# Nanobody substitutions at the surface of TehB

The target was TehB, an S-adenosyl-L-methionine-dependent methyltransferase from Clostridia, or possibly one domain of it. The site comprised an exposed helix, the loop following it, the end of a second helix and neighboring loop residues.

Target sequence: MKIEERYKKRYKTGDTPWDIGKPDFNLIQTVSTMAITPCKTLDIGCGTGDNSIWLAQNSFDVIGIDTSETAIQNAVEKASKANLKCTFIMLDFLTNKIDGAPFGFAFDRGCFHSLNTDEARKSFAENVAAHLENYGLWLSIIGNADEQRDRPGPPQLAARDIVNAVESHFEILSLVSSYFGSNSPTPPRAWVCLMRKRHFA

Starting nanobody sequence: QVQLVESGGGLVRTGGSLRLSCAASGSGINIVAWKWYRQAPGLQREWIATITSDDIIKYASSVEGRFTGSRENEETVYLYLNNLEPEDTAVYYCEVYNLSDHEPYWGQGTQVTVSS

Structure prediction before any mutation:
Amino acid sequence: MKIEERYKKRYKTGDTPWDIGKPDFNLIQTVSTMAITPCKTLDIGCGTGDNSIWLAQNSFDVIGIDTSETAIQNAVEKASKANLKCTFIMLDFLTNKIDGAPFGFAFDRGCFHSLNTDEARKSFAENVAAHLENYGLWLSIIGNADEQRDRPGPPQLAARDIVNAVESHFEILSLVSSYFGSNSPTPPRAWVCLMRKRHFA
Amino acid sequence: QVQLVESGGGLVRTGGSLRLSCAASGSGINIVAWKWYRQAPGLQREWIATITSDDIIKYASSVEGRFTGSRENEETVYLYLNNLEPEDTAVYYCEVYNLSDHEPYWGQGTQVTVSS
């Protein structure tokens, strides 16, 4: 079953543990502590829109993209109820260019880490860079392979997997150990990686 | 828990000035960023300024050159509003991010009204 079809099925059945009904605290914390200012922003794999909506409430000009029609429909409803101007598009980031580029900020939570090969991760990072302004920022929340677990959880990457994928296009500003925002009392461990697009003179 | 109190709002004529303050109190305070927002009736909340504990200060283009932020200490920041115009009429809010509990906190807001 393709990744898109698996997520589509889980949204239809309501089995969506990643959909926590609130923005991920790592997004709030990083934007606040690193003084990331409002700008045109891309939320890659936005799901039902909680992170996009938080960004829009905080004056960011947000486009959220996801491959799940159900997730996008839910995101549109949430933004409408909040009387927010936030654009959501059903779209596969890996195979499409996004109208509205270049962006000042890109965010993903668990989208980058789902790629299974170094080459796919490099391609993803290259596409993120192609959508950013010079010196634009990318924040990625990534499953952390230093967590030993006895139960299934999100995909996990080692720090070297992240570095190998991103360093050719991005300066890594920080890579810190944290946890995913979660409704579970035992949230999965995460890397929080903030990056700045390199400028080539 | 963190409580925030904005103060310093009021009625002022066009061209006037005000100083807003945002004061935090409570327990477990570890604030590393203060943000100022404003919201006029019928409009979305607008970011105005960010002040970090590293004394980095950034402004929205709509207020740059007229508004000045400063940090007094780890619990108190100011926003100086100069050359006020009727379009600056809004409720002004302070938001902080508290590292100790990973939560944002908002004040109740302070009204600024600029008359012709």
């Amino acid at each position: 079953m393709k990744i898109e079809e698996r997520y589509k099925k889980r949204y239809k059945t309501g089995d969506t543990p990643w959909d926590i009904g609130k923005p991920d605290f790592n997004l709030i914390q990083t934007v606040s502590t690193m003084a990331i200012t409002p700008c045109k922003t891309l939320d890659i794999g936005c799901g039902t829109g909680d992170n996009s909506i938080w960004l829009a409430q905080n004056s960011f000009d947000v486009i959220g993209i996801d491959t799940s029609e159900t997730a996008i429909q839910n995101a549109v409803e949430k933004a409408s109820k909040a009387n927010l101007k936030c654009t959501f598009i059903m779209l596969d980031f890996l195979t499409n260019k996004i109208d509205g580029a270049p962006f000042g900020f890109a965010f993903d939570r668990g989208c980058f880490h789902s790629l299974n090969t170094d080459e796919a991760r490099k391609s993803f990072a290259e596409n993120v860079a192609a959508h950013l302004e010079n010196y634009g920022l990318w924040l990625s929340i990534i499953g952390n392979a230093d967590e030993q677990r006895d139960r299934p959880g999100p995909p996990q990457l080692a720090a070297r997997d992240i570095v190998n994928a991103v360093e050719s296009h991005f300066e890594i500003l920080s890579l810190v150990s944290s946890y995913f925002g979660s409704n579970s009392p035992t949230p999965p461990r995460a890397w929080v990686c903030l990056m700045r697009k390199r400028h080539f003179a | 828990q963190v409580q925030l109190v904005e103060s310093g709002g009021g009625l002022v004529r066009t061209g006037g000035s005000l100083r807003l303050s945002c004061a935090a109190s409570g327990s477990g305070i570890n604030i590393v960023a203060w943000k100022w927002y404003r919201q006029a009736p019928g409009l979305q909340r607008e970011w105005i300024a960010t002040i970090t504990s590293d004394d980095i200060i950034k402004y929205a283009s709509s207020v740059e050159g007229r508004f000045t932020g400063s940090r007094e200490n780890e619990e108190t920041v100011y926003l100086y509003l100069n050359n006020l115009e009727p379009e600056d009429t809004a409720v002004y809010y302070c938001e902080v991010y508290n590292l100790s509990d990973h939560e944002p906190y908002w004040g109740q807001g302070t009204q600024v009204t600029v008359s012709s």

Residues are numbered sequentially along each chain, not by an antibody scheme. Every structure and outcome here reflects a computer prediction of the interface, not an experiment.

At the start, the nanobody's CDR1 and CDR3 lay along the target helix from Phe25 to Thr33. CDR2 met the loop at target Ala35 and Thr37, while framework residues reached target Pro38, Asn58 and Ser59. Each design was built from, and compared with, the best one so far, called the parent.

## The exposed helix

Val32Pro+Lys35Arg, both in CDR1, decreased predicted affinity. In the parent, binder Val32 rested against target Thr33 and binder Lys35 against target Ser32, but the variant could not be placed reliably. Proline may have distorted the loop, although this pairing could not show which substitution was responsible.

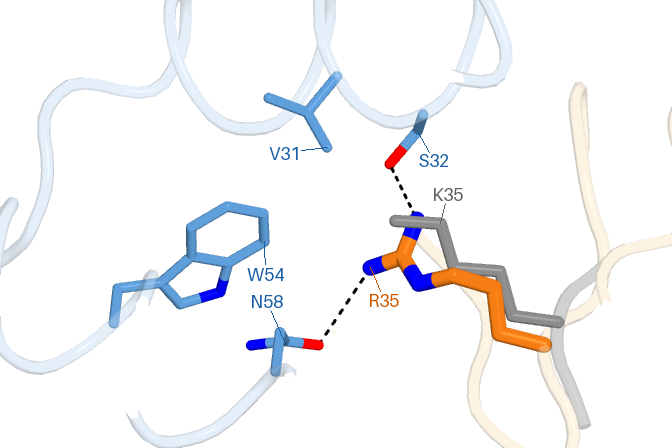
Lys35Arg near target Val31, Ser32 and Asn58, with the old side chain gray, the new one orange and target residues blue. Each close-up shows one of several predicted models, with close polar atoms joined by dashes; the text follows the consensus of the predictions, so the two can differ.

His102Thr, in CDR3, caused a large decrease in predicted affinity. The histidine had lain against target Phe25 and hydrogen-bonded to target Gln29. With threonine, no convincing complex emerged, perhaps because its short side chain could not reach this end of the helix.

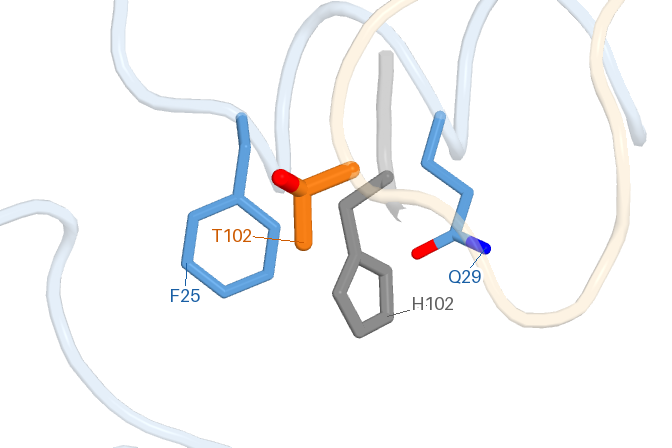
His102Thr beside target Phe25 and Gln29.

## The Ala35 loop and the Phe25 end

With Thr50Val in CDR2, predicted affinity increased, and this design became the parent. Both side chains touched target Ala35, whose methyl group may suit valine better than threonine's hydroxyl. The contacts did not explain the gain, however: binder Lys35 and Tyr37 lost their packing against target Ser32 and Asn58, respectively, and binder Gln44 lost its hydrogen bond to the backbone of target Asn83.

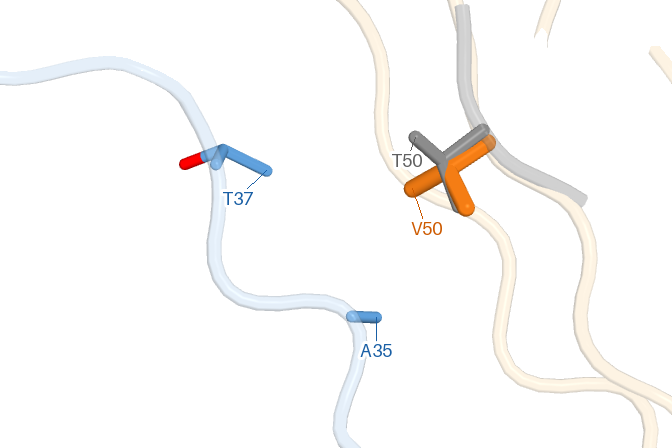
Thr50Val beside target Ala35 and Thr37.

His102Arg increased predicted affinity and was carried forward. Arginine gave up the hydrogen bond to target Gln29 but stayed against target Phe25. Its length and flat, charged tip can suit an aromatic ring, which may explain the preference. The Tyr37 and Gln44 contacts of the binder returned, and the backbone of binder Arg45 hydrogen-bonded to target Ser59.

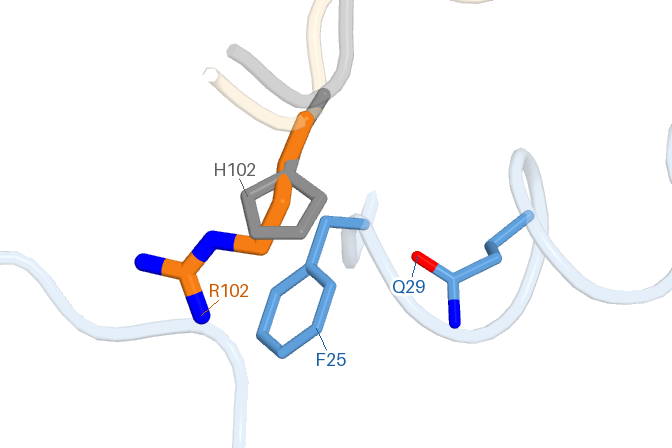
His102Arg beside target Phe25 and Gln29.

Predicted affinity decreased with Thr52Lys in CDR2. The threonine had only grazed target Ser32, Thr33 and Ala35. Lysine settled against Ala35, but binder Lys58 lost its packing there, and binder Ala33 lost target Ser32. The longer side chain seemed to gain its contact at its neighbors' expense.

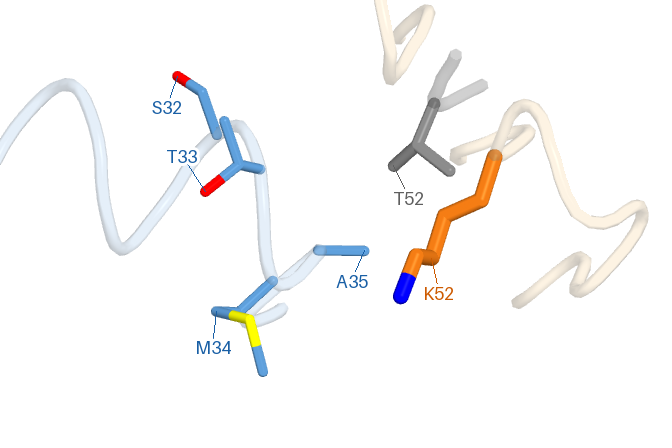
Thr52Lys near target Ser32, Thr33 and Ala35.

## The center of the interface

Lys35Arg on its own left predicted affinity essentially unchanged, and the parent was retained. Lysine had made only glancing contact with target Val31, Ser32, Trp54 and Asn58, whereas arginine hydrogen-bonded to the backbone of target Val31 and Ile36. Its guanidinium group can bridge separate carbonyl oxygens, but the cost of shedding water may have offset that benefit. The result also cast suspicion on proline in the first design, though the background differed.

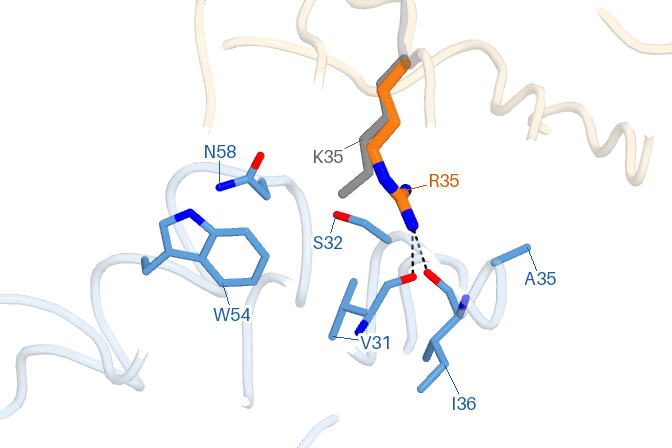
Lys35Arg among target Val31, Ser32, Ile36 and Asn58.

Lys58Arg+Glu95His, in CDR2 and CDR3, decreased predicted affinity. Binder Lys58 had hydrogen-bonded to the backbone of target Ala35 and lain against Ala35 and Thr37; arginine kept only the Thr37 contact. Binder Glu95 had brushed target Asn58, while histidine brushed target Ser32.

The surroundings shifted too. Binder Ala33 moved from target Ser32 to Thr33, and binder Lys35 and Ile56 gained contacts, while binder Tyr37 and Gln44 lost some. The missing bond to target Ala35 was a plausible cost, but neither substitution was isolated.

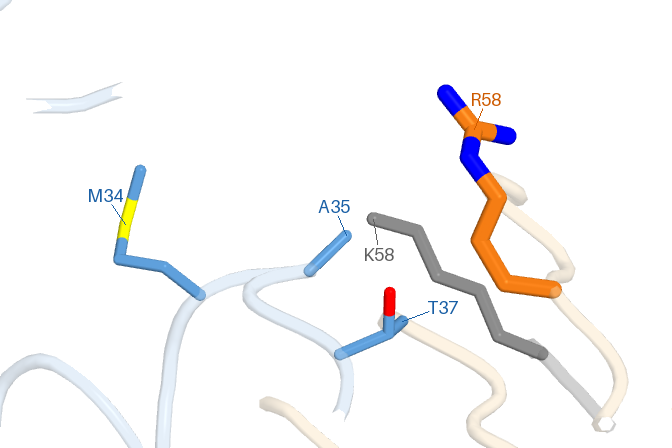
Lys58Arg near target Met34, Ala35 and Thr37.

Tyr97Thr in CDR3 decreased predicted affinity sharply. The tyrosine had covered target Ile28, Gln29 and Ser32 and hydrogen-bonded to Gln29. Threonine reached only Ser32, with which it formed a hydrogen bond. Binder Pro104 picked up target Ile28, and binder Leu99 exchanged its packing on target Gln29 for a backbone hydrogen bond. These adjustments apparently could not replace a broad ring spanning a turn of helix.

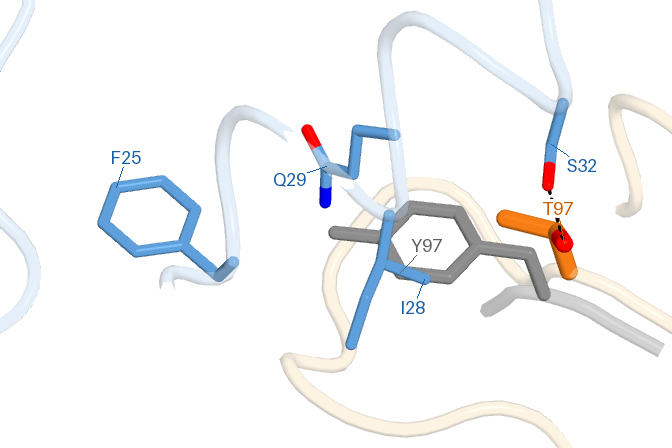
Tyr97Thr against target Ile28, Gln29 and Ser32.

Ala33Ser+Lys35Arg produced an increase in predicted affinity, and both substitutions entered the parent. Binder Ser33 touched target Ser32 as alanine had, and binder Arg35 again bonded to the backbone of target Val31 and Ile36. Since arginine alone had been neutral, the serine appeared to make the difference, at least in arginine's company. Its contacts did not reveal why.

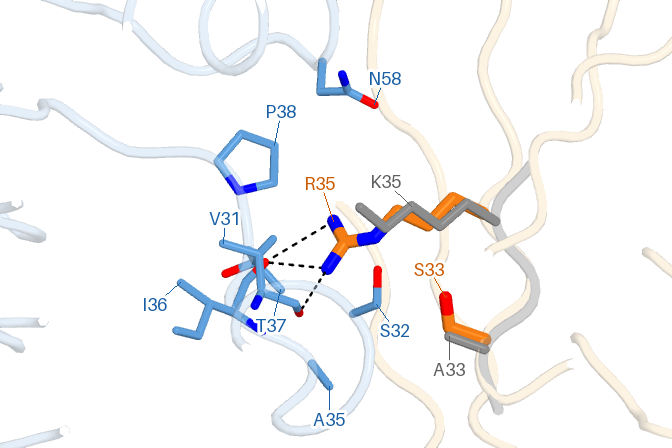
Ala33Ser+Lys35Arg near target Val31, Ser32 and Ile36.

A large decrease in predicted affinity followed Ile56Ala+Glu95Arg. In CDR2, binder Ile56 had skimmed target Ala35, and alanine made no lasting contact. Binder Arg95 formed a hydrogen bond to target Asn58, which glutamate had only brushed. Binder Ser33 traded its packing against target Ser32 for a bond to that residue's backbone, and binder Arg45 lost its bond to the backbone of target Gln57. Placing a positive charge near binder Arg35 may have been costly, but so may removing the isoleucine.

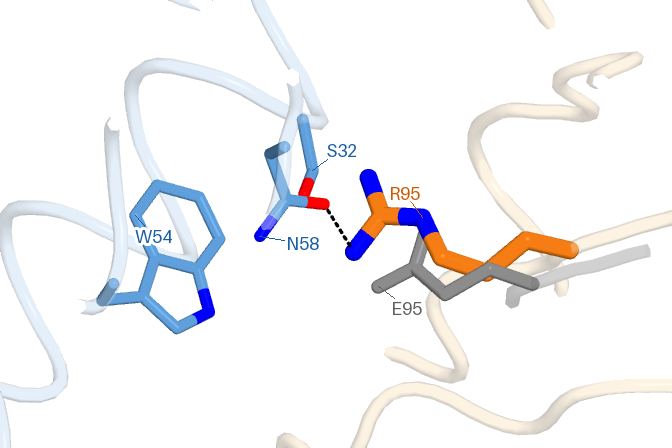
Glu95Arg near target Ser32, Trp54 and Asn58.

Arg35Lys+Val50Thr, which restored both starting residues, decreased predicted affinity. Lysine lost the bonds to the backbone of target Val31 and Ile36 and made only light contact. Binder Val50 had by now been just skirting target Ala35 and Thr37, and threonine skirted Ala35 alone. The result agreed with the earlier preference for valine, but the loss could not be divided between the substitutions.

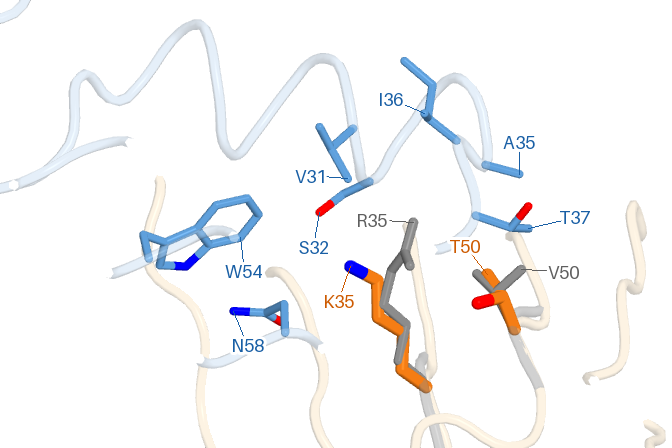
Arg35Lys+Val50Thr near target Val31, Ala35, Ile36 and Thr37.

## Along the helix and into its loop

Thr52Tyr decreased predicted affinity greatly. The threonine had sat at the edge of target Ser32, Thr33 and Ala35, and with tyrosine the binding arrangement became uncertain. Together with the lysine result, this suggested that the position had little room for a larger side chain.

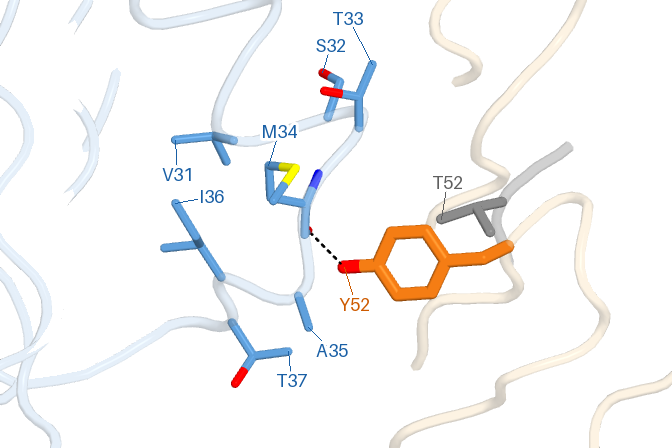
Thr52Tyr near target Ser32, Thr33 and Ala35.

With Glu95Gly, predicted affinity decreased steeply. Glycine lost glutamate's faint contact with target Asn58, while binder Tyr37 gained a bond to the backbone of that asparagine. Such small changes did not account for the outcome. Glutamate may have balanced the nearby binder Arg35 or supported the strand leading into CDR3; histidine and arginine would also have removed its negative charge.

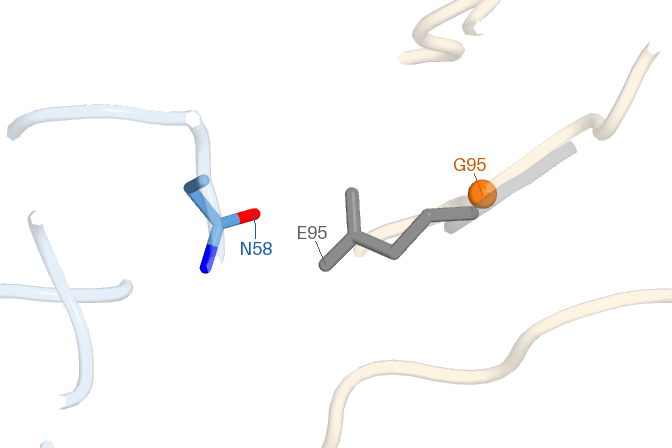
Glu95Gly beside target Asn58.

Arg35Lys+Arg102Leu brought a large decrease in predicted affinity. Binder Lys35 merely grazed target Val31 and Ser32, without arginine's backbone bonds. Binder Leu102 still lay against target Phe25, as arginine had. Touching that ring was therefore no guarantee of a favorable prediction, although either substitution could have contributed to the loss.

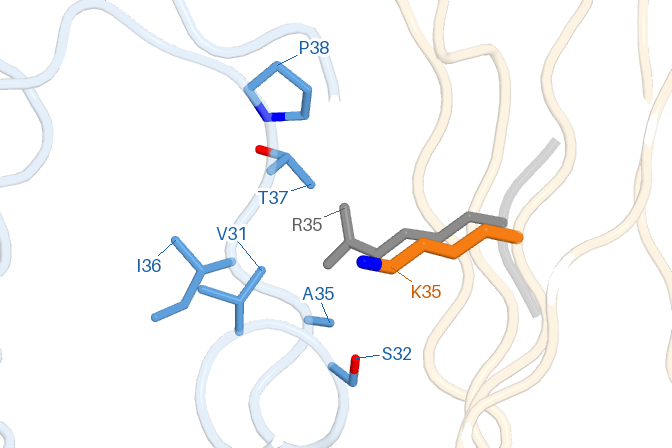
Arg35Lys near target Val31, Ser32 and Ile36.

Predicted affinity decreased heavily with Arg35Leu. Arginine had bonded to the backbone of target Val31 and Ile36, and the leucine variant had no dependable placement on the target. Unlike arginine or lysine, leucine lacks a long, charged side chain, and it was probably a poor partner for the carbonyl groups at the helix end.

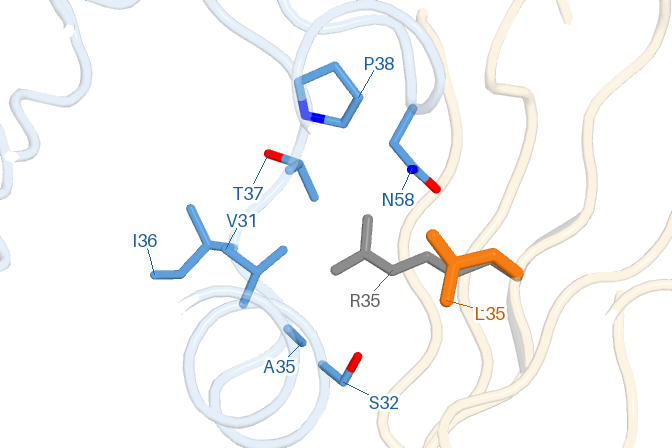
Arg35Leu near target Val31, Ile36 and Asn58.

Ser33His+Thr52Ile also greatly decreased predicted affinity. Binder Ser33 had rested on target Ser32, with binder Thr52 lightly touching the same stretch, and the variant gave no well-defined complex. Both replacements added bulk where the chains approached closely, so crowding was plausible, though it could not be assigned to either one.

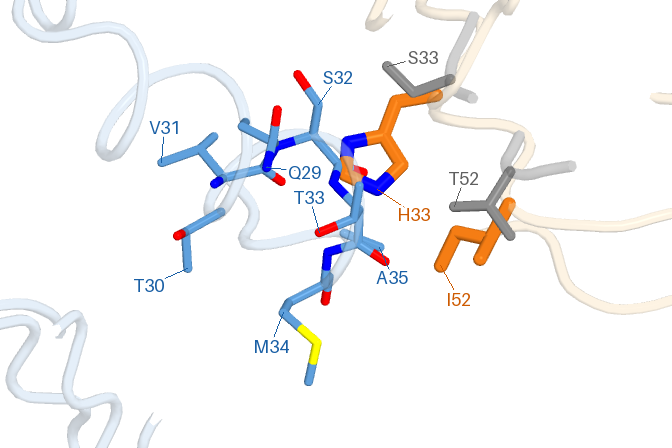
Ser33His+Thr52Ile laid onto the parent's pose, near target Ser32, Thr33 and Ala35.

For Tyr97Arg, the decrease in predicted affinity was large. Tyrosine's contacts with target Ile28, Gln29 and Ser32 gave way to an interface that could not be modelled with confidence. Arginine offered length and threonine had offered a hydroxyl, but neither had the aromatic ring that this patch seemed to prefer.

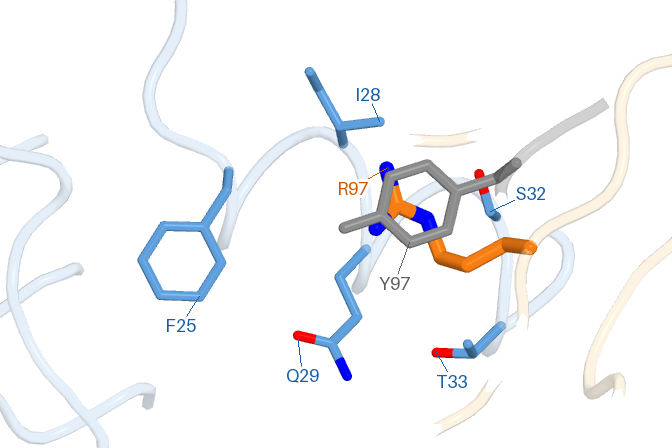
Tyr97Arg near target Ile28, Gln29 and Ser32.

## What the target wants from a binder

The best design carried Ala33Ser+Lys35Arg+Thr50Val+His102Arg. Its interface was modelled with confidence, and its predicted affinity showed a large increase over the starting nanobody.

Final nanobody sequence: QVQLVESGGGLVRTGGSLRLSCAASGSGINIVSWRWYRQAPGLQREWIAVITSDDIIKYASSVEGRFTGSRENEETVYLYLNNLEPEDTAVYYCEVYNLSDREPYWGQGTQVTVSS

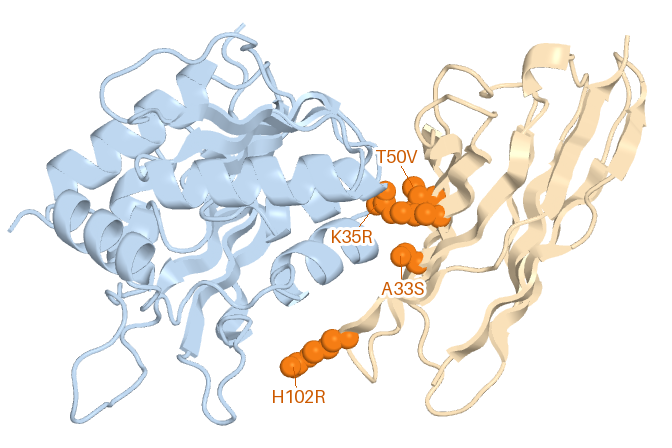
The final complex, with the target pale blue, the binder pale orange and side chains that differ from the start as orange spheres.

Along the helix, the predictions favored tyrosine at binder position 97 to cover target Ile28, Gln29 and Ser32, and arginine at binder position 102 against target Phe25. At the helix end, they favored a small serine at binder position 33, paired with Arg35 to reach the backbone of target Val31 and Ile36. Near target Ala35, the preferred binder residues were Val50 and a compact Thr52. Binder Lys58 bonded to this loop, although its replacement was never tested alone.

Binder Val32 and Leu99 added contact with the helix, while framework Tyr37, Arg45 and Trp47 engaged target Thr37, Pro38 and Gln57 through Ser59. The framework residues and Leu99 were never varied, so their ideal chemistry remained unknown.

On the binder, the predictions argued against added bulk at 52, leucine at 35, threonine at 102, and loss of the ring at 97. They also favored keeping Glu95, despite its minimal contact with the target. A new hydrogen bond alone was not enough reason to expect higher affinity.